Engineer: How does a nanobody grip a surface where acidic side chains, which favor water, lie among hydrophobic ones and exposed backbone? That is the problem at this site on hydroxymyristoyl-ACP dehydratase from an unclassified Brevundimonas.

The target sequence is: MKPALSVPLDHPALPGHFPGNPLVPGVMILDLLADDWRELSPDRPLRGIRKAKFQRMLAPGEKLSVEWAEIRDDKVSFRAFVGDEILATGQFALA

The starting nanobody is: QVQLQESGGGLVQAGGSLRLSCAVSGSFVIPRQMGWYRQAPGKQREFVASIAYGGSTDYRDSVKGRFTISRDNAKNTVYLQMNSLKPEDTAVYYCNAETRSYYSSRRSTNYWGQGTQVTVSS

A model of the two together, with the target as the first chain:
Amino acid sequence: MKPALSVPLDHPALPGHFPGNPLVPGVMILDLLADDWRELSPDRPLRGIRKAKFQRMLAPGEKLSVEWAEIRDDKVSFRAFVGDEILATGQFALA
Amino acid sequence: QVQLQESGGGLVQAGGSLRLSCAVSGSFVIPRQMGWYRQAPGKQREFVASIAYGGSTDYRDSVKGRFTISRDNAKNTVYLQMNSLKPEDTAVYYCNAETRSYYSSRRSTNYWGQGTQVTVSS
């Protein structure tokens, strides 16, 4: 079993952003998801993000998971979760 | 939801071969990891082999060189080619699939088939 995806509390991109209430910016969440895809399917690289919708905020240290839909029309859709709660949905374009 | 259907089990003499198949249906979510586990009577279920969506494989030491796992991502099917079978390989073989980046104790992320019997006679 691989460790869950997360952003540590002391991540350099977070300093002083929300003292007492830090949160992970959406672009960092997308970077984590892109890293997971690259590990999962290195033969089908990403070209970019097509769309993303965030249903909740992610606190540093919270663990997220992702599931990928089957590739269609050189695109791949995702659903990201914290536990059973949806964190984000969206779609990447593939090369 | 995700359903797993094993086939290919049976009775074979020691030294023989079998090929197990497991088809995944009922969902369009990528099975990021698929694998085979086995359970002999009175023993705990044990890992046999796994394969990632990208093709990376892992094996239990006792089956390395004899068993080969492969997958057809277009058919969402995983195979286990079992060669040089021994009586100690006798077990029910279970297919497993994971759809998320980490294992959850909730049922929606880790799926099991019903199992197929493999019996290796002396």
């Amino acid at each position: 079993m691989k460790p869950a995806l997360s952003v540590p509390l002391d991540h350099p991109a977070l300093p002083g952003h929300f003292p007492g209430n830090p949160l992970v910016p959406g672009v960092m969440i997308l970077d984590l998801l892109a890293d997971d895809w690259r590990e999962l399917s290195p033969d089908r690289p990403l070209r970019g993000i097509r769309k993303a919708k965030f249903q909740r905020m992610l606190a540093p240290g919270e663990k997220l998971s992702v599931e990928w839909a089957e590739i269609r029309d050189d695109k791949v859709s995702f659903r990201a979760f914290v536990g059973d709660e949806i964190l984000a949905t969206g779609q990447f374009a593939l090369a | 939801q995700v359903q797993l259907q094993e086939s290919g089990g049976g009775l074979v003499q020691a030294g023989g071969s079998l090929r197990l198949s497991c088809a995944v249906s009922g969902s369009f979510v990528i099975p990021r990891q698929m694998g085979w586990y086995r359970q002999a009577p009175g023993k705990q279920r044990e890992f046999v082999a796994s394969i990632a969506y990208g093709g990376s494989t892992d094996y239990r030491d006792s089956v390395k060189g004899r068993f080969t796992i492969s997958r057809d991502n277009a058919k969402n099917t995983v195979y286990l080619q079992m060669n040089s079978l021994k009586p100690e390989d006798t077990a029910v073989y279970y297919c497993n699939a994971e759809t998320r980046s980490y294992y959850s104790s909730r049922r929606s992320t880790n799926y099991w088939g019903q199992g197929t019997q493999v019996t290796v006679s002396s």

Analyst: Every structure here, and every gain, loss or lack of change, is a computational estimate rather than a measurement. Numbering is sequential along each chain and follows no antibody scheme. The binder's CDR1 loop spans a target helix and strand, CDR2 sits near target Leu40, and CDR3 runs alongside target Val66.

Engineer: Each round alters the template, meaning the best binder so far. What does Tyr103→Leu in CDR3 do?

Analyst: It gives a poorer predicted binder, so the template stands. Tyrosine rests against target Met1, whereas leucine reaches target Leu32, Asp36, Leu64 and Val66 and forms a backbone hydrogen bond with Leu64. Meanwhile, binder Ser101 loses a hydrogen bond to the target Val66 backbone, and binder Tyr102 leaves target Ala4. The new contacts may not repay that disturbance.

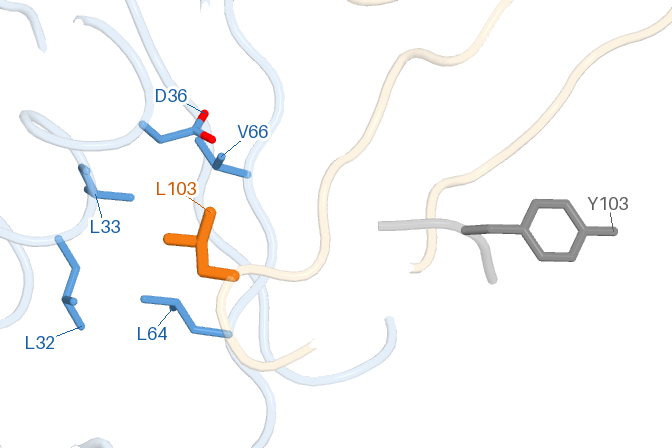
Tyr103→Leu, with the old binder overlaid on the new pose, shows the old side chain in gray, the new in orange, and target Leu32, Asp36, Leu64 and Val66 in blue. These views use one predicted model apiece and draw its polar contacts as dashes; some don't hold up in repeat predictions, and the text doesn't count them.

Engineer: What about Phe28→Tyr in CDR1?

Analyst: That swap is predicted to be neutral, and Phe28 stays. The backbone hydrogen bond with target Glu70 survives, while packing against that residue disappears. This suggests that the backbone matters more here than the ring's contact.

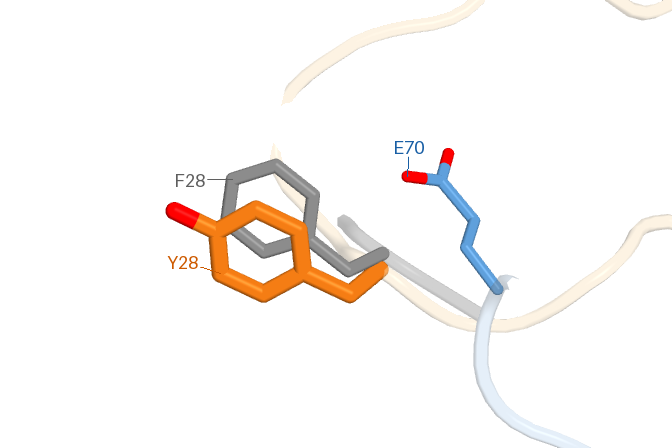
Phe28→Tyr is shown beside target Glu70.

Engineer: How does Ile30→Thr/Arg32→Ala/Tyr103→Phe fare?

Analyst: It is a far poorer predicted binder, with no reliable placement on the target. In the template, Ile30 nestles against target Trp37, Trp68, Ala69 and Glu70, Arg32 forms a salt bridge with target Asp36, and Tyr103 touches target Met1. Losing hydrophobic bulk and a positive charge in CDR1 could be costly, but this round cannot apportion the blame.

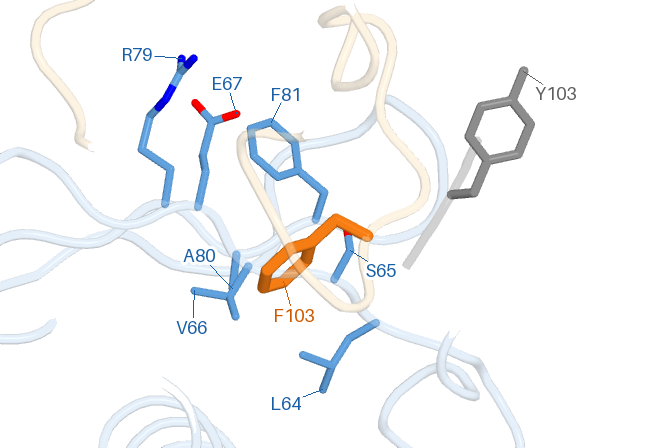
Tyr103→Phe is overlaid on the earlier pose, near target Ser65, Val66, Glu67 and Phe81.

Engineer: And Arg32→Asn alone?

Analyst: It is predicted to be strongly deleterious. Arginine both pairs with target Asp36 and lies against target Leu40 on the helix. Asparagine is shorter and uncharged, so it probably serves neither role well, though the variant's pose is too uncertain to give contacts.

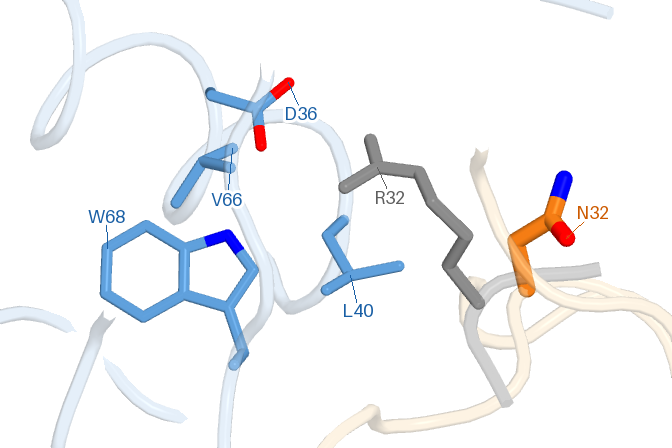
Arg32→Asn appears with target Asp36, Leu40, Val66 and Trp68.

Engineer: What comes of Phe28→Leu/Arg32→Lys/Tyr102→Gly?

Analyst: A much poorer predicted binder results, without a dependable pose. Lysine keeps the charge that suits target Asp36 but lacks arginine's flat guanidinium group. Glycine removes the ring that lies on target Ala4 and Ser65, and leucine replaces the one beside target Glu70. Any of these could contribute, so lysine cannot be judged separately.

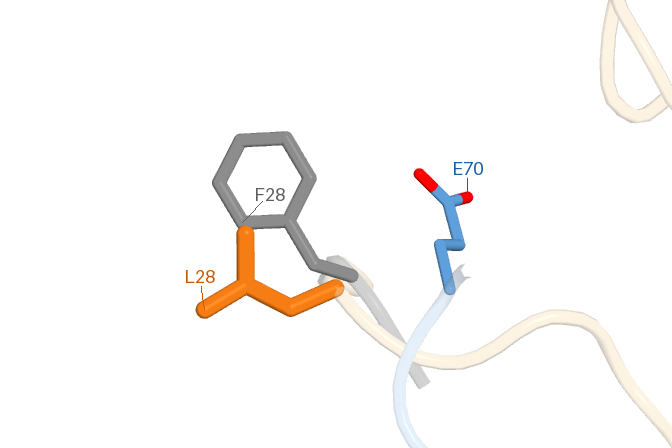
Phe28→Leu is superposed on the earlier pose beside target Glu70.

Engineer: How about Val29→Thr/Arg106→Lys/Ser108→Thr?

Analyst: The combination is predicted to be deleterious. Binder Thr29 meets target Glu67 as valine does, but with a hydroxyl replacing a methyl. In CDR3, Lys106 only grazes target Asp84, losing arginine's salt bridge, and position 108 makes no lasting contact either way. The lost bridge is the most visible change, but that does not establish it as the cause.

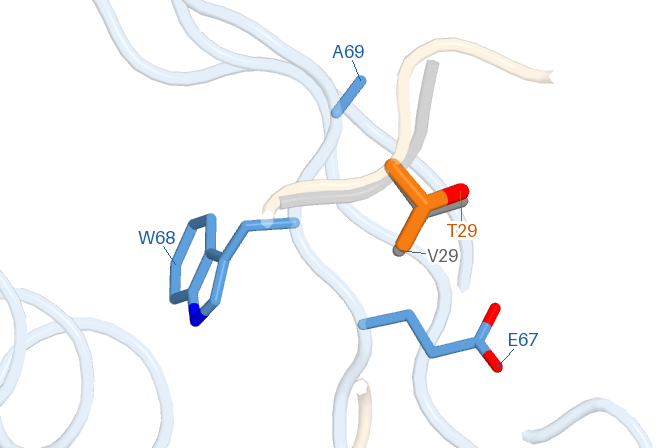
Val29→Thr is drawn with target Glu67, Trp68 and Ala69.

Engineer: What happens with Ile30→Tyr?

Analyst: The variant is a far poorer predicted binder. Isoleucine fits against target Trp37 and Trp68 while its backbone hydrogen-bonds to Trp68. The tyrosine version cannot be placed with confidence. A plausible reading is that its long, hydroxyl-tipped ring is too large for a space so close to the paired backbones.

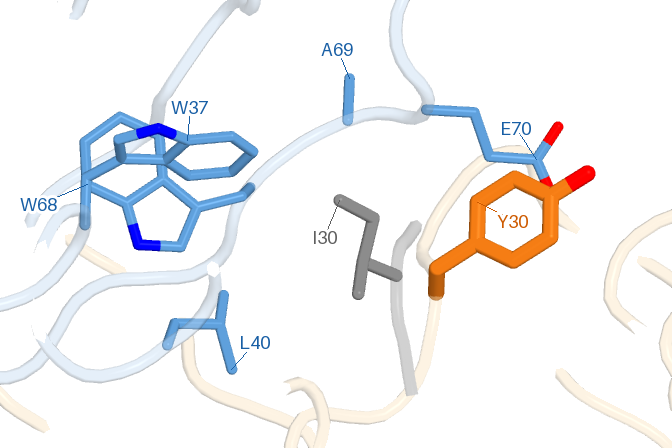
Ile30→Tyr is laid over the earlier pose among target Trp37, Leu40, Trp68, Ala69 and Glu70.

Engineer: And Ile30→Ser/Tyr102→Arg/Ser108→Arg?

Analyst: Together they are predicted to be severely deleterious, and no trustworthy pose emerges. Serine offers little nonpolar surface to the target's tryptophans, Arg102 replaces the binder's ring on target Ala4 and Ser65, and Arg108 adds charge at a position with no stable contact. Extra positive charge is apparently not enough at this acidic site, though the individual effects remain unresolved.

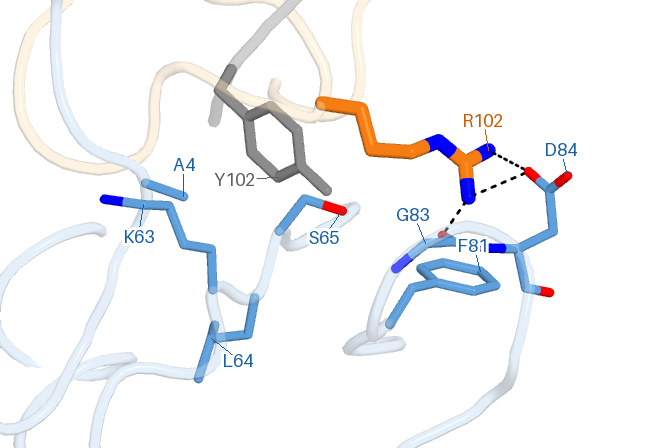
Tyr102→Arg is shown near target Ala4, Ser65, Phe81 and Asp84.

Engineer: What does Tyr53→Pro do in CDR2?

Analyst: It makes a poorer predicted binder, leaving the starting design as the template. Tyrosine covers target Leu40 and Ser41 at the helix end, while the proline variant has no well-defined placement. Proline removes the aromatic surface and restricts the backbone, and either could explain the decline.

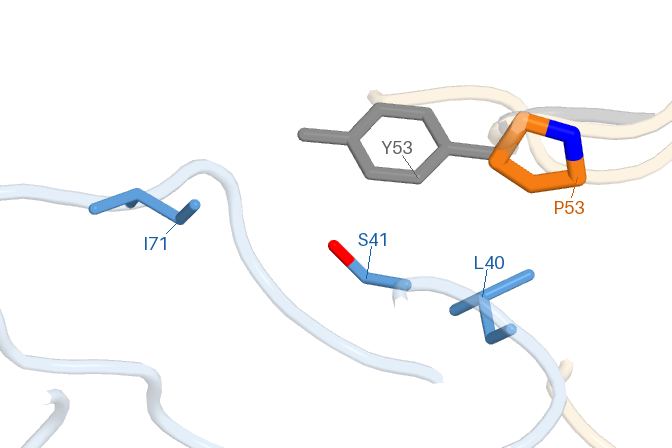
Tyr53→Pro is overlaid on the earlier pose by target Leu40, Ser41 and Ile71.

Engineer: How does Gln33→Tyr/Gly54→Ser/Arg106→Asn turn out?

Analyst: It is a better predicted binder and becomes the template. Binder Ser54 keeps the backbone hydrogen bond with target Leu40 and adds packing against target Pro42. Position 33 in CDR1 has no persistent contact before or after. Binder Asn106 gives up the salt bridge to target Asp84, and binder Phe28 and Tyr103 lose their packing on target Glu70 and Met1, respectively. The added packing may help, but no swap earns the credit alone. Arg106 is evidently dispensable in this combination.

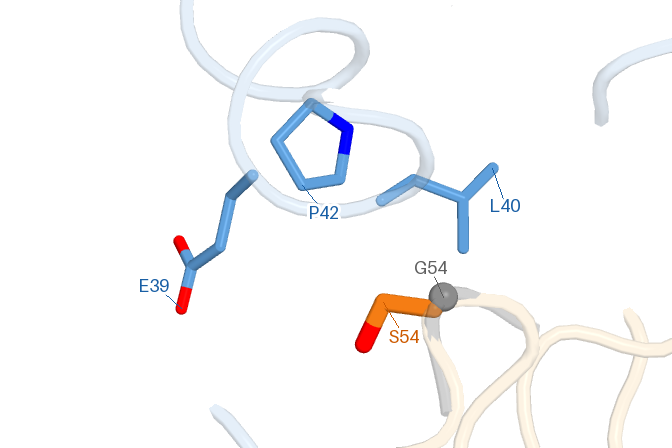
Gly54→Ser appears beside target Glu39, Leu40 and Pro42.

Engineer: On that template, what about Ile30→Val?

Analyst: It is predicted to be strongly deleterious. Valine retains the backbone hydrogen bond with target Trp68 and still lies against target Trp68, Ala69 and Glu70, but it no longer reaches target Trp37. Since only a methylene group is missing, the inference is that filling the space up to that tryptophan matters greatly.

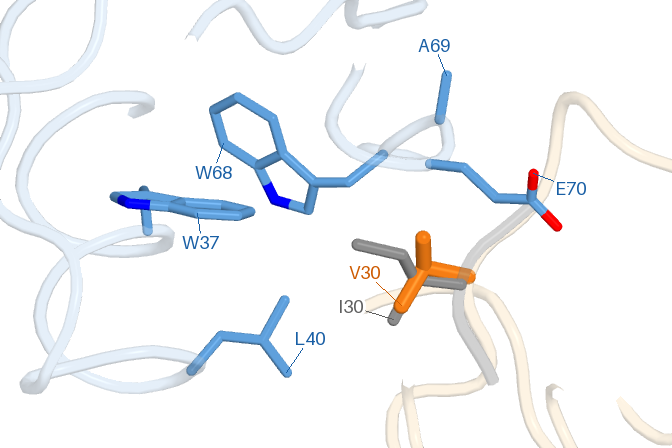
Ile30→Val is drawn among target Trp37, Leu40, Trp68, Ala69 and Glu70.

Engineer: And next door, Val29→Leu?

Analyst: This swap is predicted to be beneficial and joins the template. Both side chains lean on target Glu67, and binder Tyr103 regains its contact with target Met1. The longer leucine may cover the glutamate's nonpolar stem more fully, although the contacts alone do not settle the reason.

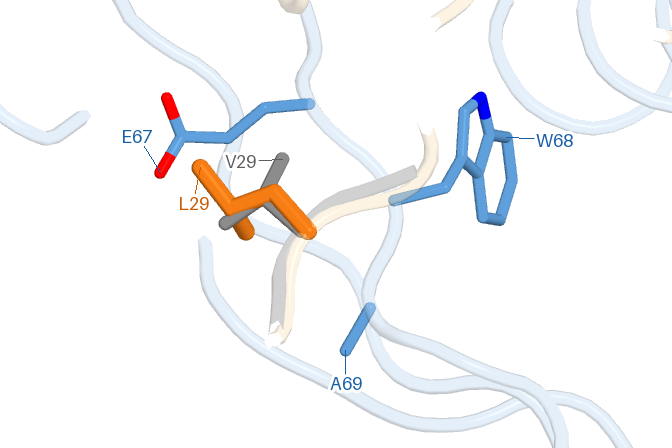
Val29→Leu is shown with target Glu67, Trp68 and Ala69.

Engineer: What follows from Arg32→Ser?

Analyst: The result is a far poorer predicted binder whose position on the target is uncertain. Serine has neither the charge for a salt bridge with target Asp36 nor a long stem to lay across target Leu40. That fits the earlier outcome with asparagine.

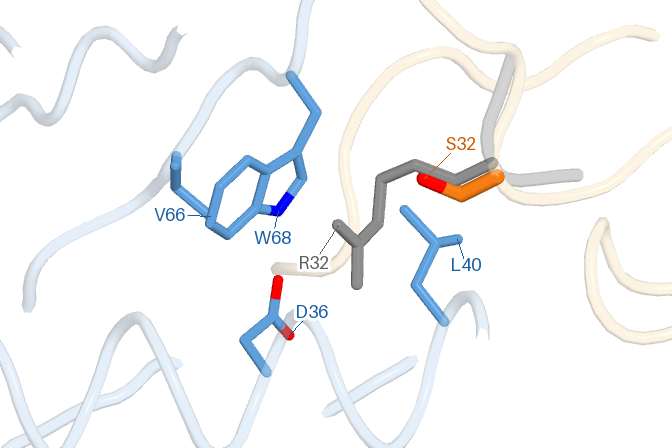
Arg32→Ser appears near target Asp36, Leu40, Val66 and Trp68.

Engineer: How does Tyr53→Pro behave in the current template?

Analyst: Here it is predicted to be severely deleterious, again without a credible pose. The ring that covers target Leu40 and Ser41 is gone, and proline might also distort neighboring binder Ser54. With no other single swap at this position, lost packing and altered loop shape cannot be told apart.

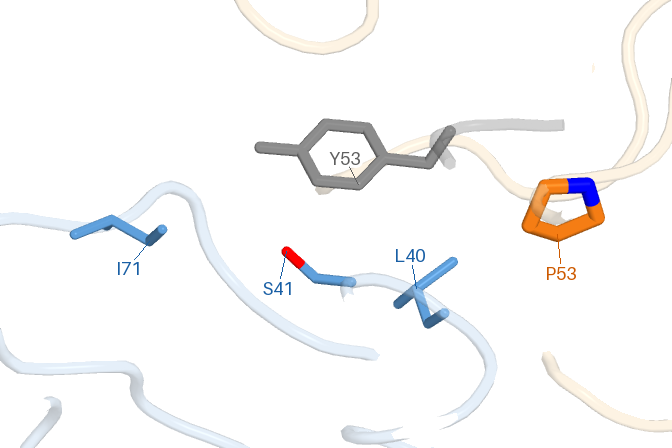
Tyr53→Pro is drawn beside target Leu40, Ser41 and Ile71.

Engineer: What about Tyr103→Ser/Thr109→Gly in CDR3?

Analyst: The pair yields a better predicted binder, and both swaps carry forward. Serine touches target Met1 as tyrosine does, while binder position 109 remains without a regular contact. Binder Arg100 loses packing against target Ser65 and Val66, and binder Ser104 loses a hydrogen bond to target Asp84. These contacts do not explain the gain. Smaller residues might let the loop settle more easily, but neither swap is isolated.

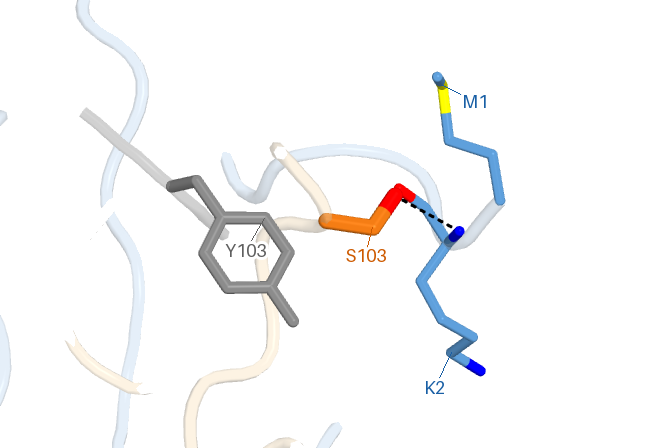
Tyr103→Ser is shown near target Met1 and Lys2, with the old binder overlaid on the new pose.

Engineer: And Ser54→Ala?

Analyst: Predicted binding is essentially unchanged, so the template keeps serine. Alanine still rests against target Pro42, although the backbone hydrogen bond with target Leu40 drops out. A small side chain seems sufficient here, with or without a hydroxyl.

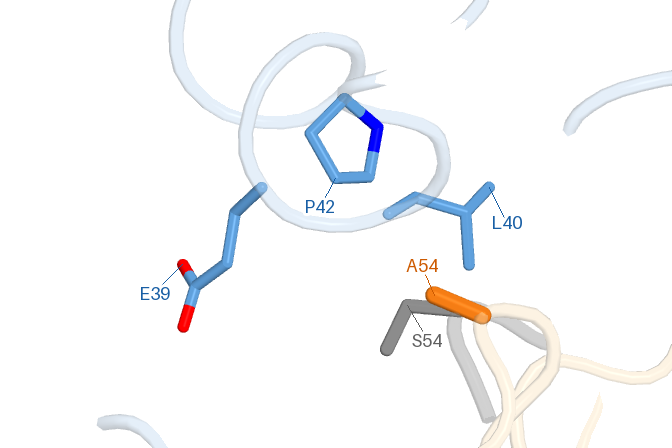
Ser54→Ala appears with target Glu39, Leu40 and Pro42.

Engineer: What does Arg32→His do?

Analyst: It produces a much poorer predicted binder. Histidine still contacts target Leu40, but a hydrogen bond replaces the salt bridge to target Asp36. Binder Ser54 also loses target Pro42, while binder Arg100 gains packing on target Ser65 and Glu67. Histidine is shorter than arginine and mostly uncharged at neutral pH. Taken with asparagine and serine, it suggests that this position needs charge and reach together.

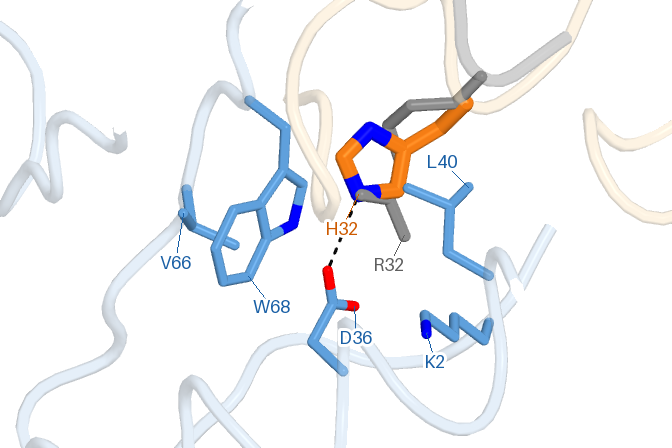
Arg32→His is drawn with target Lys2, Asp36, Leu40, Val66 and Trp68.

Engineer: How does Phe28→Ser/Tyr33→Val/Tyr53→Val fare?

Analyst: It is predicted to be strongly deleterious, leaving the pose unresolved. In the template, Phe28 bonds through its backbone to target Glu70, Tyr33 now lies against target Lys2, and Tyr53 covers target Leu40 and Ser41. Removing these rings could reduce packing or reshape the loops, but their separate shares are unknown.

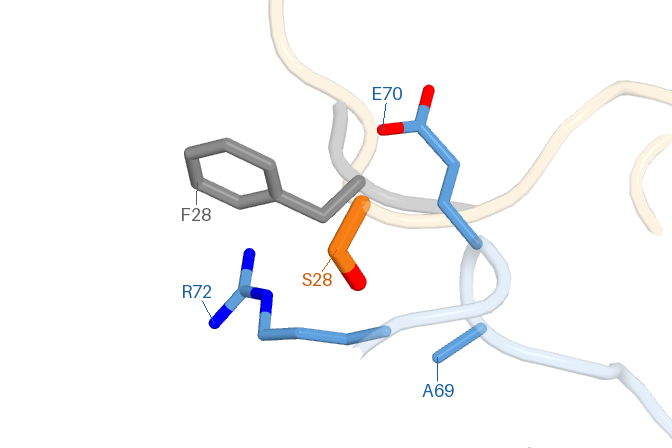
Phe28→Ser is superposed on the earlier pose near target Ala69, Glu70 and Arg72.

Engineer: And Thr99→Lys in CDR3?

Analyst: That is a far poorer predicted binder, so threonine stays. Threonine only brushes target Val66, Glu67 and Trp68. Lysine skims the first two without forming a salt bridge, while binder Arg100 gains packing on target Ser65 and Glu67. The contacts offer little explanation, though a long, charged side chain may fit badly near the loop's base.

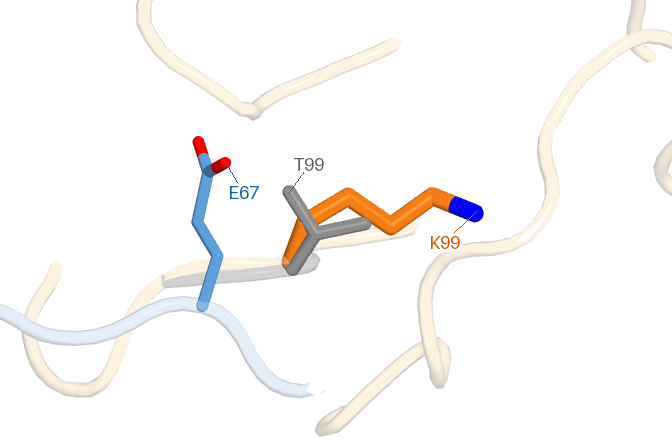
Thr99→Lys is shown beside target Glu67.

Engineer: Which design comes out best overall?

Analyst: It is the template carrying Val29→Leu/Gln33→Tyr/Gly54→Ser/Tyr103→Ser/Arg106→Asn/Thr109→Gly. It is a far better predicted binder than the start, with a confidently modelled interface.

Its sequence is: QVQLQESGGGLVQAGGSLRLSCAVSGSFLIPRYMGWYRQAPGKQREFVASIAYSGSTDYRDSVKGRFTISRDNAKNTVYLQMNSLKPEDTAVYYCNAETRSYSSSNRSGNYWGQGTQVTVSS

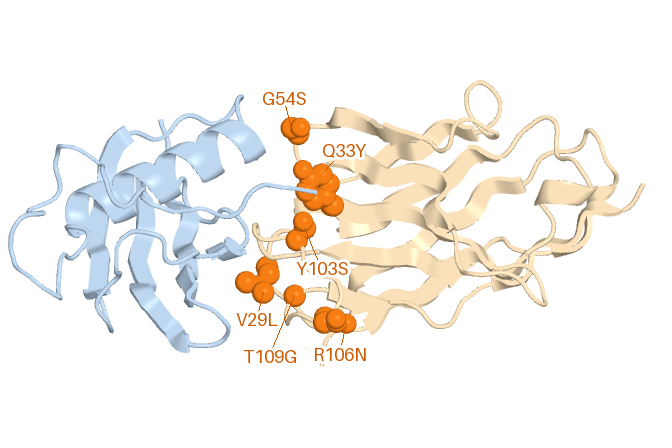
The final complex shows the target in pale blue and the binder in pale orange, with side chains that differ from the start as orange spheres.

Engineer: So what does this target want from a binder?

Analyst: The predictions most clearly favor isoleucine at binder position 30, fitted against target Trp37 and Trp68, and arginine at 32, paired with target Asp36 across Leu40. They also favor leucine over valine at 29, against target Glu67, and keeping tyrosine at 53, over target Leu40 and Ser41. Serine and alanine serve about equally at 54, beside target Pro42.

Around these, binder Phe28, Ile30 and Ser101 make backbone hydrogen bonds with target Glu70, Trp68 and Val66, respectively. Binder Arg100 forms salt bridges with target Glu67 and Asp84, binder Tyr102 covers target Ala4 and Ser65, and framework Asn76 hydrogen-bonds to target Glu70, though no round isolates those contributions.

In the binder, the predictions argue against shrinking or enlarging Ile30, against shorter, uncharged replacements for Arg32, and against proline at 53, lysine at 99 or leucine at 103. They favor preserving the close hydrophobic fit and salt bridge in CDR1 while varying the residues around them.